The nanobody covers a largely helical surface of a bacterial MmcQ/YjbR family DNA-binding protein, where aromatic and aliphatic side chains lie among acidic and basic ones, and reaches into neighbouring loops. All structures and outcomes described here are predictions from computation, untested at the bench.

Target sequence: MTTREEALAYCLTFPNVYQDAPFHDDNWQLARYKKNKKTFALVYERGGSIWVNVKVAPEWRDFWRQTYEAVIPGWHQNKEHWNTIILDGSVPENDIKRMIAESYDLIVGKAARKTVRKTKKIVQD

Starting nanobody: EVQLVESGGGVVQPGGSLRLSCAASGFAFDSLSMYWYRQAAGIERELIASIFSTGLTLYVDSVKGRFTISRDNSENTMYLQMNSLRAEDTGLYYCAKIRFDDDSDDDDNDKEYYVWGQGTLVTVSS

This is the structural model for those sequences.
Amino acid sequence: MTTREEALAYCLTFPNVYQDAPFHDDNWQLARYKKNKKTFALVYERGGSIWVNVKVAPEWRDFWRQTYEAVIPGWHQNKEHWNTIILDGSVPENDIKRMIAESYDLIVGKAARKTVRKTKKIVQD
Amino acid sequence: EVQLVESGGGVVQPGGSLRLSCAASGFAFDSLSMYWYRQAAGIERELIASIFSTGLTLYVDSVKGRFTISRDNSENTMYLQMNSLRAEDTGLYYCAKIRFDDDSDDDDNDKEYYVWGQGTLVTVSS
């Protein structure tokens, strides 16, 4: 996986997602979850390669950074919870898919938590 | 209320097998990543495996090829099949999920980042 089209195509296989370009910059293409409009992948070109920013759990964050030189602290993101994947061919496709999948689940989890809180409010009244 | 309950721990000889279970309630289990951690005496908890909502799995090197994480969304249960157990696998095993207690989507809340079970003890000894 090395192209913008490949990365976005995988992102769009997830349930309830859409592609958006909210920065008025066609270079930045976002994969977002419909229910909360949160972004789980930011896909853009930098330095002649496609870069993908993904959310990550802290322990996997360091695992990926130590495993791949092409996985760096999230560019223009909170570096504690985000990684950037440089799609230069050095990161195996299955590992890119794992990183995108966890990012999606973390964003969906925020929506699921909000749904549970709303249900709890209704029950308590 | 979110609850995670681990079970299936016990005493086993080296080379043996155990299957751990994590029963989950109070959240949309089928939509979330789930995590297994372990803690040996005198050591901090370490992440050992994850299973994502897609069914994709990820393992640390020390357990890869020996441990298999799985989920049964109809029973809201995650499993850890542990084969070829070694003395160094001895410890308290926890399942976990990410906690989202506030409206800040980007905030690092380290002390509240995970929801933990009580743990189940695995002892590998001859």

Numbering is sequential along each chain, without an antibody scheme. Every candidate carries binder mutations and is compared with its parent, the best design up to that point.

The model indicates that Asp102Asn leaves the interface essentially intact. This CDR3 residue gives up a backbone hydrogen bond to target Arg113, which the asparagine only grazes, and binder Phe100 loses contact with target Leu106. Neither loss appears costly, but with no gain the parent is retained.

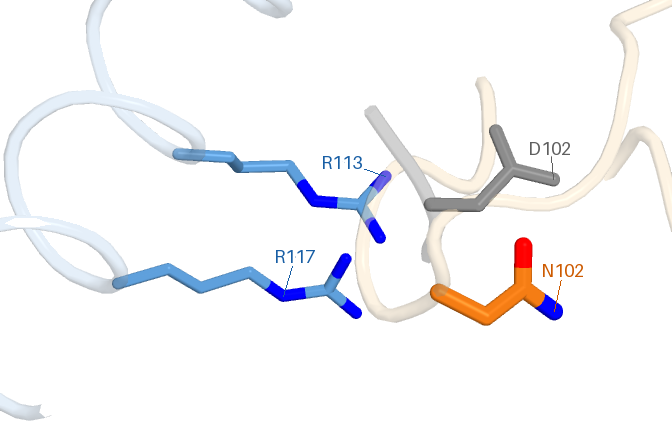
Asp102Asn is shown with target Arg113 and Arg117, with the old side chain gray, the new one orange and target residues blue. Throughout, dashed lines are the polar contacts of just the one model drawn; the discussion ignores those that don't recur across predictions.

For Ser50Phe + Tyr59Ile + Asp101Gln, predicted binding moves sharply downward. In the parent, CDR2 Ser50 lies against target Trp60 and hydrogen-bonds to it, binder Tyr59 is peripheral, and the backbone of CDR3 Asp101 bonds to target Arg117. The candidate cannot be placed reliably on the target and is discarded. Crowding of target Trp60 by phenylalanine is plausible, although the three effects cannot be separated.

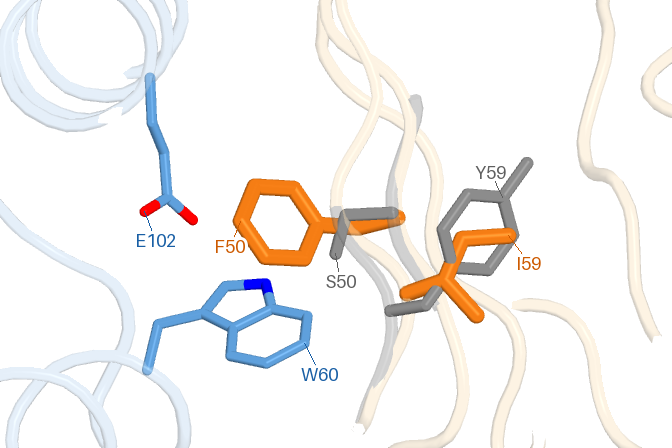
Ser50Phe and Tyr59Ile are overlaid on the parent's pose with target Trp60 and Glu102.

The Leu58Phe candidate, set against the parent, is predicted to be a far weaker binder. This CDR2 leucine nestles among target Trp60, Phe63, Trp64 and Arg98. With phenylalanine, no dependable binding arrangement emerges, which suggests that the site, aromatic as it is, lacks room for a larger, rigid ring.

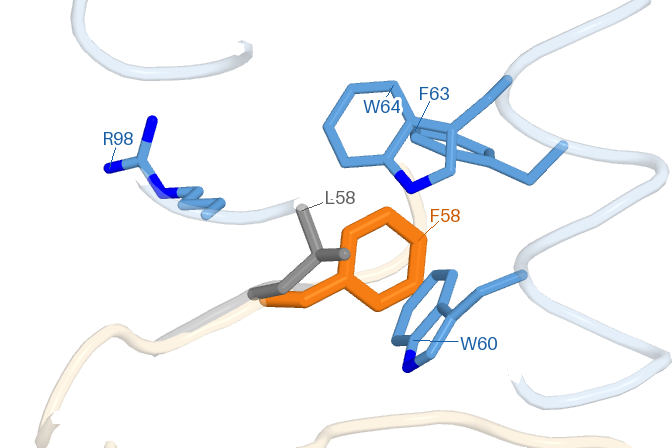
Leu58Phe is overlaid on the parent's pose with target Trp60, Phe63, Trp64 and Arg98.

When Phe100Tyr is applied, contact with the target is expected to strengthen. Either CDR3 ring rests against target Leu106, Gly109, Lys110 and Arg113, and the backbone hydrogen bond to that arginine persists. The added hydroxyl may suit these polar surroundings, but the unchanged contacts do not explain the gain. This candidate becomes the parent.

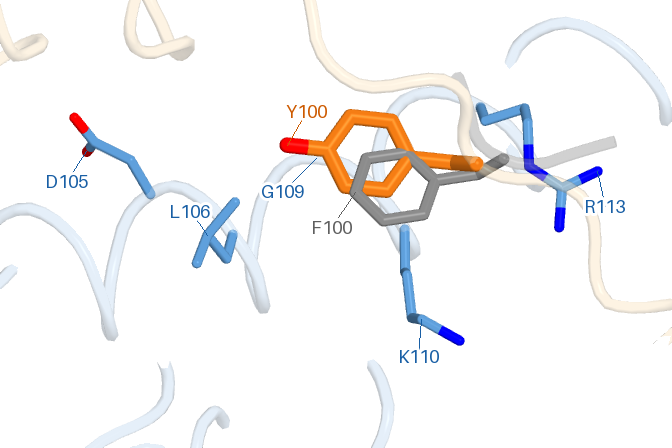
Phe100Tyr is shown with target Asp105, Leu106, Gly109, Lys110 and Arg113.

The computed outcome of Glu112Leu is a more stable complex. The CDR3 glutamate has no persistent partner on the target, whereas leucine meets target Pro58. Binder Tyr35 also gains packing against target Glu102. Covering the nonpolar proline ring with a hydrophobic side chain probably helps, and the mutation is carried forward.

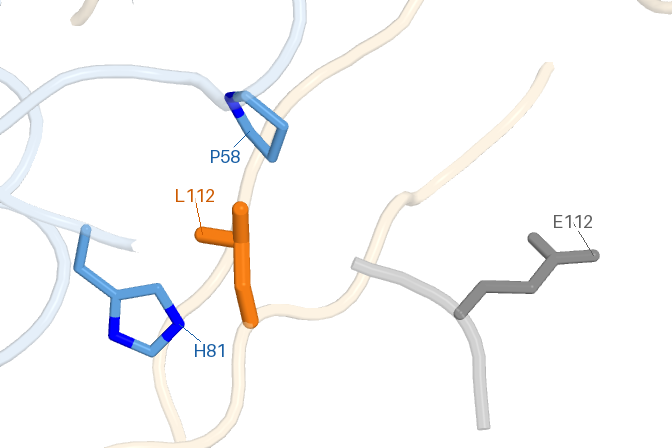
Glu112Leu is shown with target Pro58 and His81, with the previous binder overlaid on the new pose.

The main point about Leu56Val is that it weakens the modelled interaction. Leucine in CDR2 spans target Lys97 and Arg98, while the shorter valine reaches only the arginine. A new salt bridge between binder Asp102 and target Arg113 does not compensate. Reach along the hydrocarbon stems of both basic residues seems useful, and leucine stays.

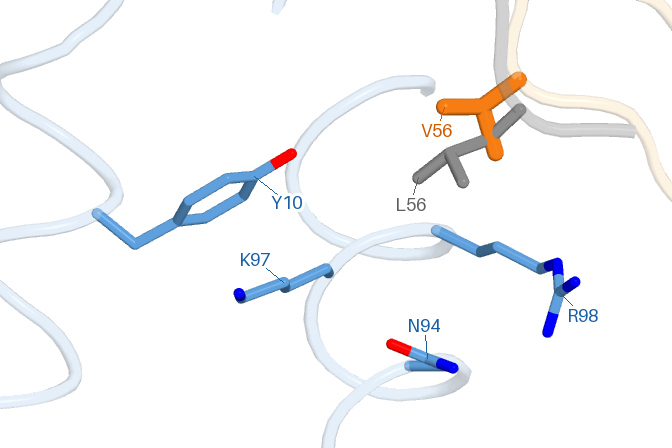
Leu56Val is shown with target Tyr10, Asn94, Lys97 and Arg98.

The model indicates that Ser31Tyr + Ser53Arg + Arg99Gln greatly weakens the interface. Binder position 53 trades backbone and side-chain hydrogen bonds to target Asp105 for a salt bridge with it, plus packing against that aspartate and target Phe14 and Tyr104. The other two new residues make only glancing contact. The binder shifts, and despite some new contacts, its Phe52, Thr54 and Leu56 lose target Ala101, Phe14 and Lys97, respectively. The long arginine may displace CDR2, though it is not examined alone.

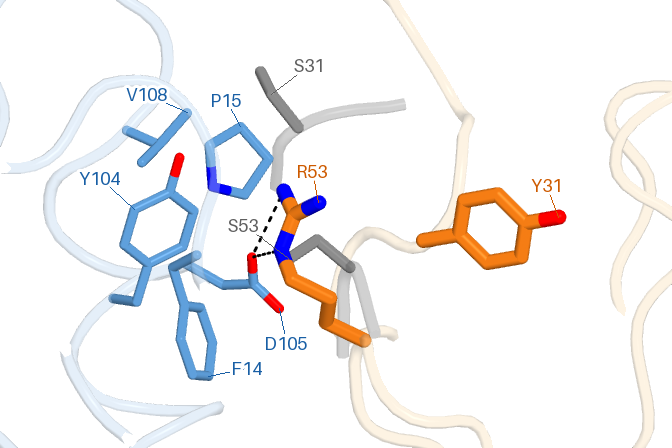
Ser53Arg and Ser31Tyr are shown with target Phe14, Pro15, Tyr104, Asp105 and Val108.

For Ser31Leu, predicted binding moves in no clear direction. Serine and leucine at this CDR1 position both merely brush target Asp105 and Val108, so the added hydrophobic surface apparently finds little to cover. The parent is retained.

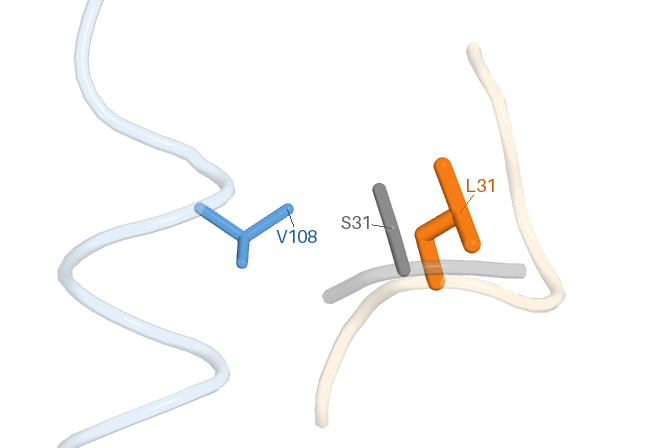
Ser31Leu is shown with target Val108.

The Tyr100Phe candidate, set against the parent, is predicted to be a roughly equivalent binder. In this parent the tyrosine contacts target Lys55, Leu106 and Lys110. Phenylalanine keeps these, adds target His81 and forms a hydrogen bond between its backbone and that of target Ala111. Tyrosine stays, but its earlier advantage may depend on the rest of CDR3, which now includes Leu112.

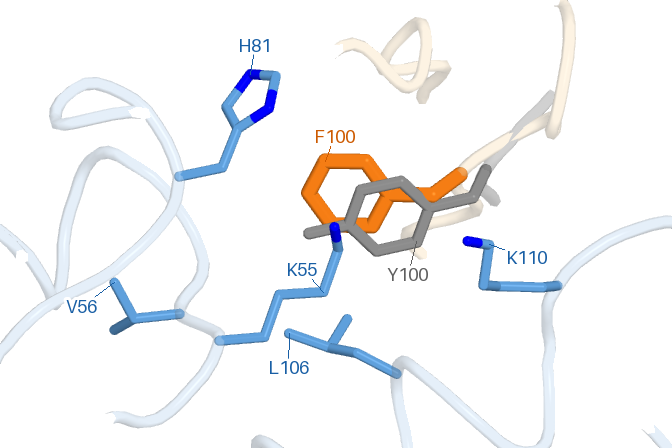
Tyr100Phe is shown with target Lys55, Val56, His81, Leu106 and Lys110.

When Ser33Ala + Asp107Ala + Leu112Glu is applied, contact with the target is expected to weaken greatly. Binder position 33 loses its side-chain hydrogen bond to target Asp105. Binder position 107 loses salt bridges to target Lys38 and Lys110 and a backbone bond to target Lys55, and the restored glutamate abandons target Pro58. The pose also shifts. Undoing the favorable leucine and removing a charge that faces lysines probably both contribute, in unknown shares.

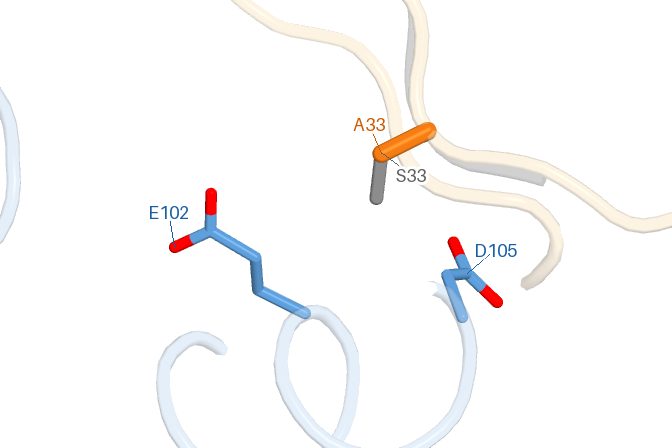
Ser33Ala is shown with target Glu102 and Asp105.

The computed outcome of Tyr35Glu + Ser53Glu + Asp105Lys is a strongly destabilized complex. In the parent, binder Tyr35 contacts target Ala57 and hydrogen-bonds to target Glu102, binder Ser53 bonds to target Asp105, and the binder's own Asp105 skims target Lys38. Each mutation thus puts a charge near a like one. Repulsion is a reasonable inference, but the candidate yields no trustworthy pose to confirm it.

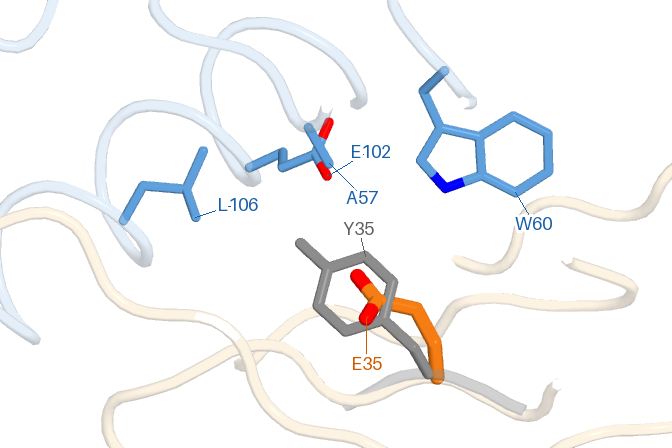
Tyr35Glu is overlaid on the parent's pose with target Ala57, Trp60, Glu102 and Leu106.

The main point about Asp30Ser + Thr54Asn + Leu58Ala is that it strengthens the modelled interaction. Binder position 30 has no lasting target contact before or after. Binder Asn54 keeps threonine's contact with target Phe14 and adds a hydrogen bond to target Tyr10. The alanine retains target Trp60 but gives up target Phe63, Trp64 and Arg98, while binder Tyr35 and Tyr114 gain packing against target Trp60 and Glu59, respectively. The new bond or a closer fit around alanine could be responsible, but neither is isolated. All three mutations are carried forward.

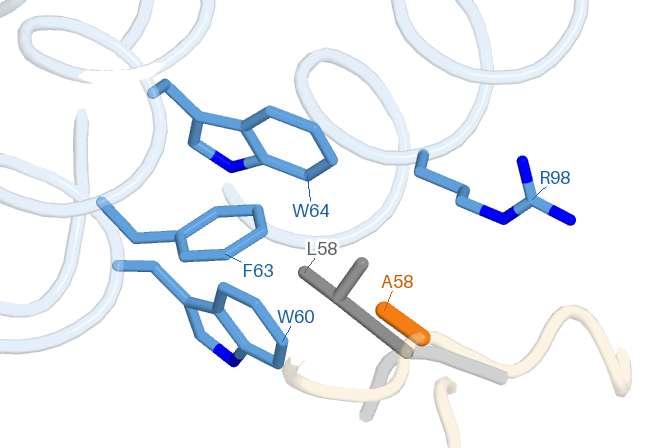
Leu58Ala is shown with target Trp60, Phe63, Trp64 and Arg98.

The model indicates that Asp107Lys + Asp108Ser + Tyr114Phe greatly weakens the interface. In CDR3, position 107 loses its salt bridge to target Lys38, and position 108 loses its packing and backbone bond with target Asn78. Lacking a hydroxyl, binder Phe114 forfeits the hydrogen bond to target Glu59 and contacts target Pro58 instead. The binder shifts, and its Tyr100 and Asp102 also lose contacts. This polar network appears to matter collectively, with no single mutation identifiable as the cause.

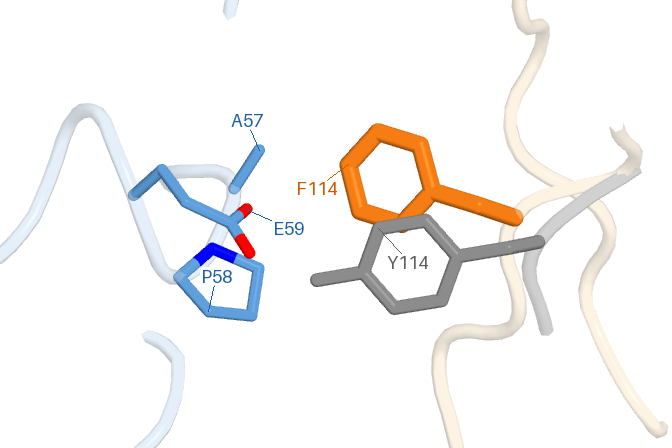
Tyr114Phe is shown with target Ala57, Pro58 and Glu59.

For Phe52Val, predicted binding moves downward. Valine in CDR2 still touches target Arg98, Ala101 and Glu102, but presumably covers them less fully than the ring. Nearby, hydrogen bonds from binder Ser50 to target Trp60 and from the binder Thr57 backbone to target Arg98 disappear. New contacts, including a bond from binder Ser50 to that arginine, do not make up the difference.

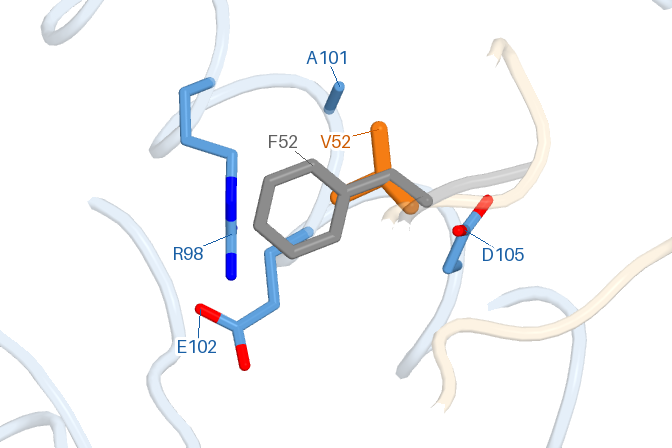
Phe52Val is shown with target Arg98, Ala101, Glu102 and Asp105.

The Ser33Gly candidate, set against the parent, is predicted to be a roughly equivalent binder. Glycine keeps the CDR1 backbone hydrogen bond to target Asp105 while losing serine's side-chain bond and packing. The hydroxyl therefore seems dispensable here, which hints that its loss was not the main problem in the candidate containing Ser33Ala. The parent is retained.

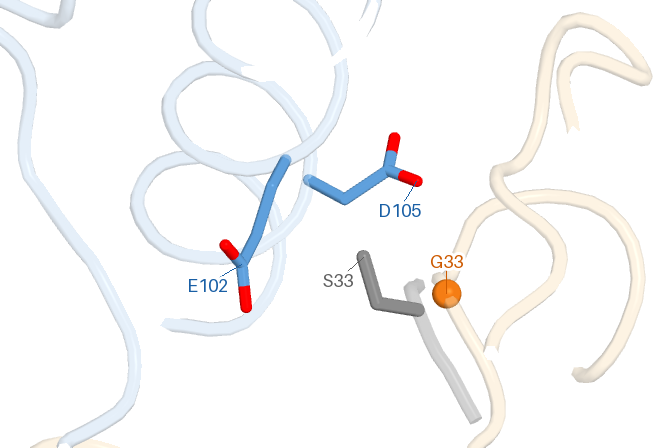
Ser33Gly is shown with target Glu102 and Asp105.

The best design overall carries Asp30Ser + Thr54Asn + Leu58Ala + Phe100Tyr + Glu112Leu. It is predicted to bind far better than the starting nanobody, and its interface is modelled with confidence.

Final sequence: EVQLVESGGGVVQPGGSLRLSCAASGFAFSSLSMYWYRQAAGIERELIASIFSNGLTAYVDSVKGRFTISRDNSENTMYLQMNSLRAEDTGLYYCAKIRYDDDSDDDDNDKLYYVWGQGTLVTVSS

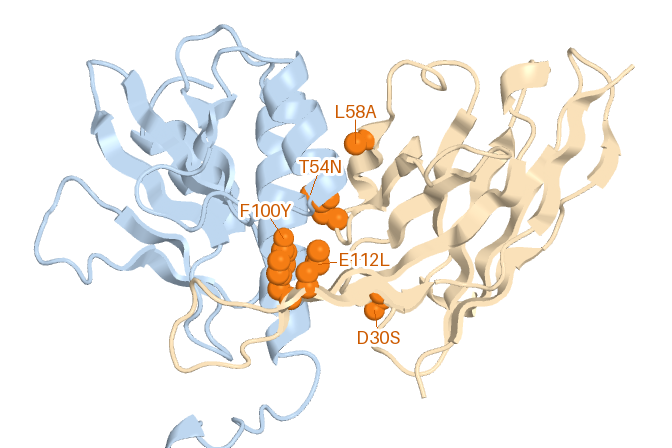
The whole final complex is shown with the target pale blue, the binder pale orange and side chains that differ from the start as orange spheres.

Against this target, the predictions favor closely matched side-chain size in CDR2. Binder position 52 prefers an aromatic ring over target Arg98, Ala101 and Glu102, and position 56 prefers leucine's reach to target Lys97. Valine is poorer at both. Beside target Trp60, the favored binder has the small residues Ser50 and Ala58, and its Asn54 offers target Tyr10 a hydrogen bond. Target Glu59, Glu102 and Asp105 are met by neutral hydrogen-bonding groups from binder Tyr37, Tyr114, Tyr35, Ser53 and the backbone of residue 33.

In CDR3, the predictions favor leucine at 112 against target Pro58, an aromatic residue at 100, and aspartates facing target Lys38, Lys55, Lys110 and Arg113. They argue directly against phenylalanine at binder position 58. On the weaker evidence of combined mutations, they also discourage bulk at binder positions 50 and 53, acids facing the target's acids, and removal or reversal of the negative charge at binder position 107.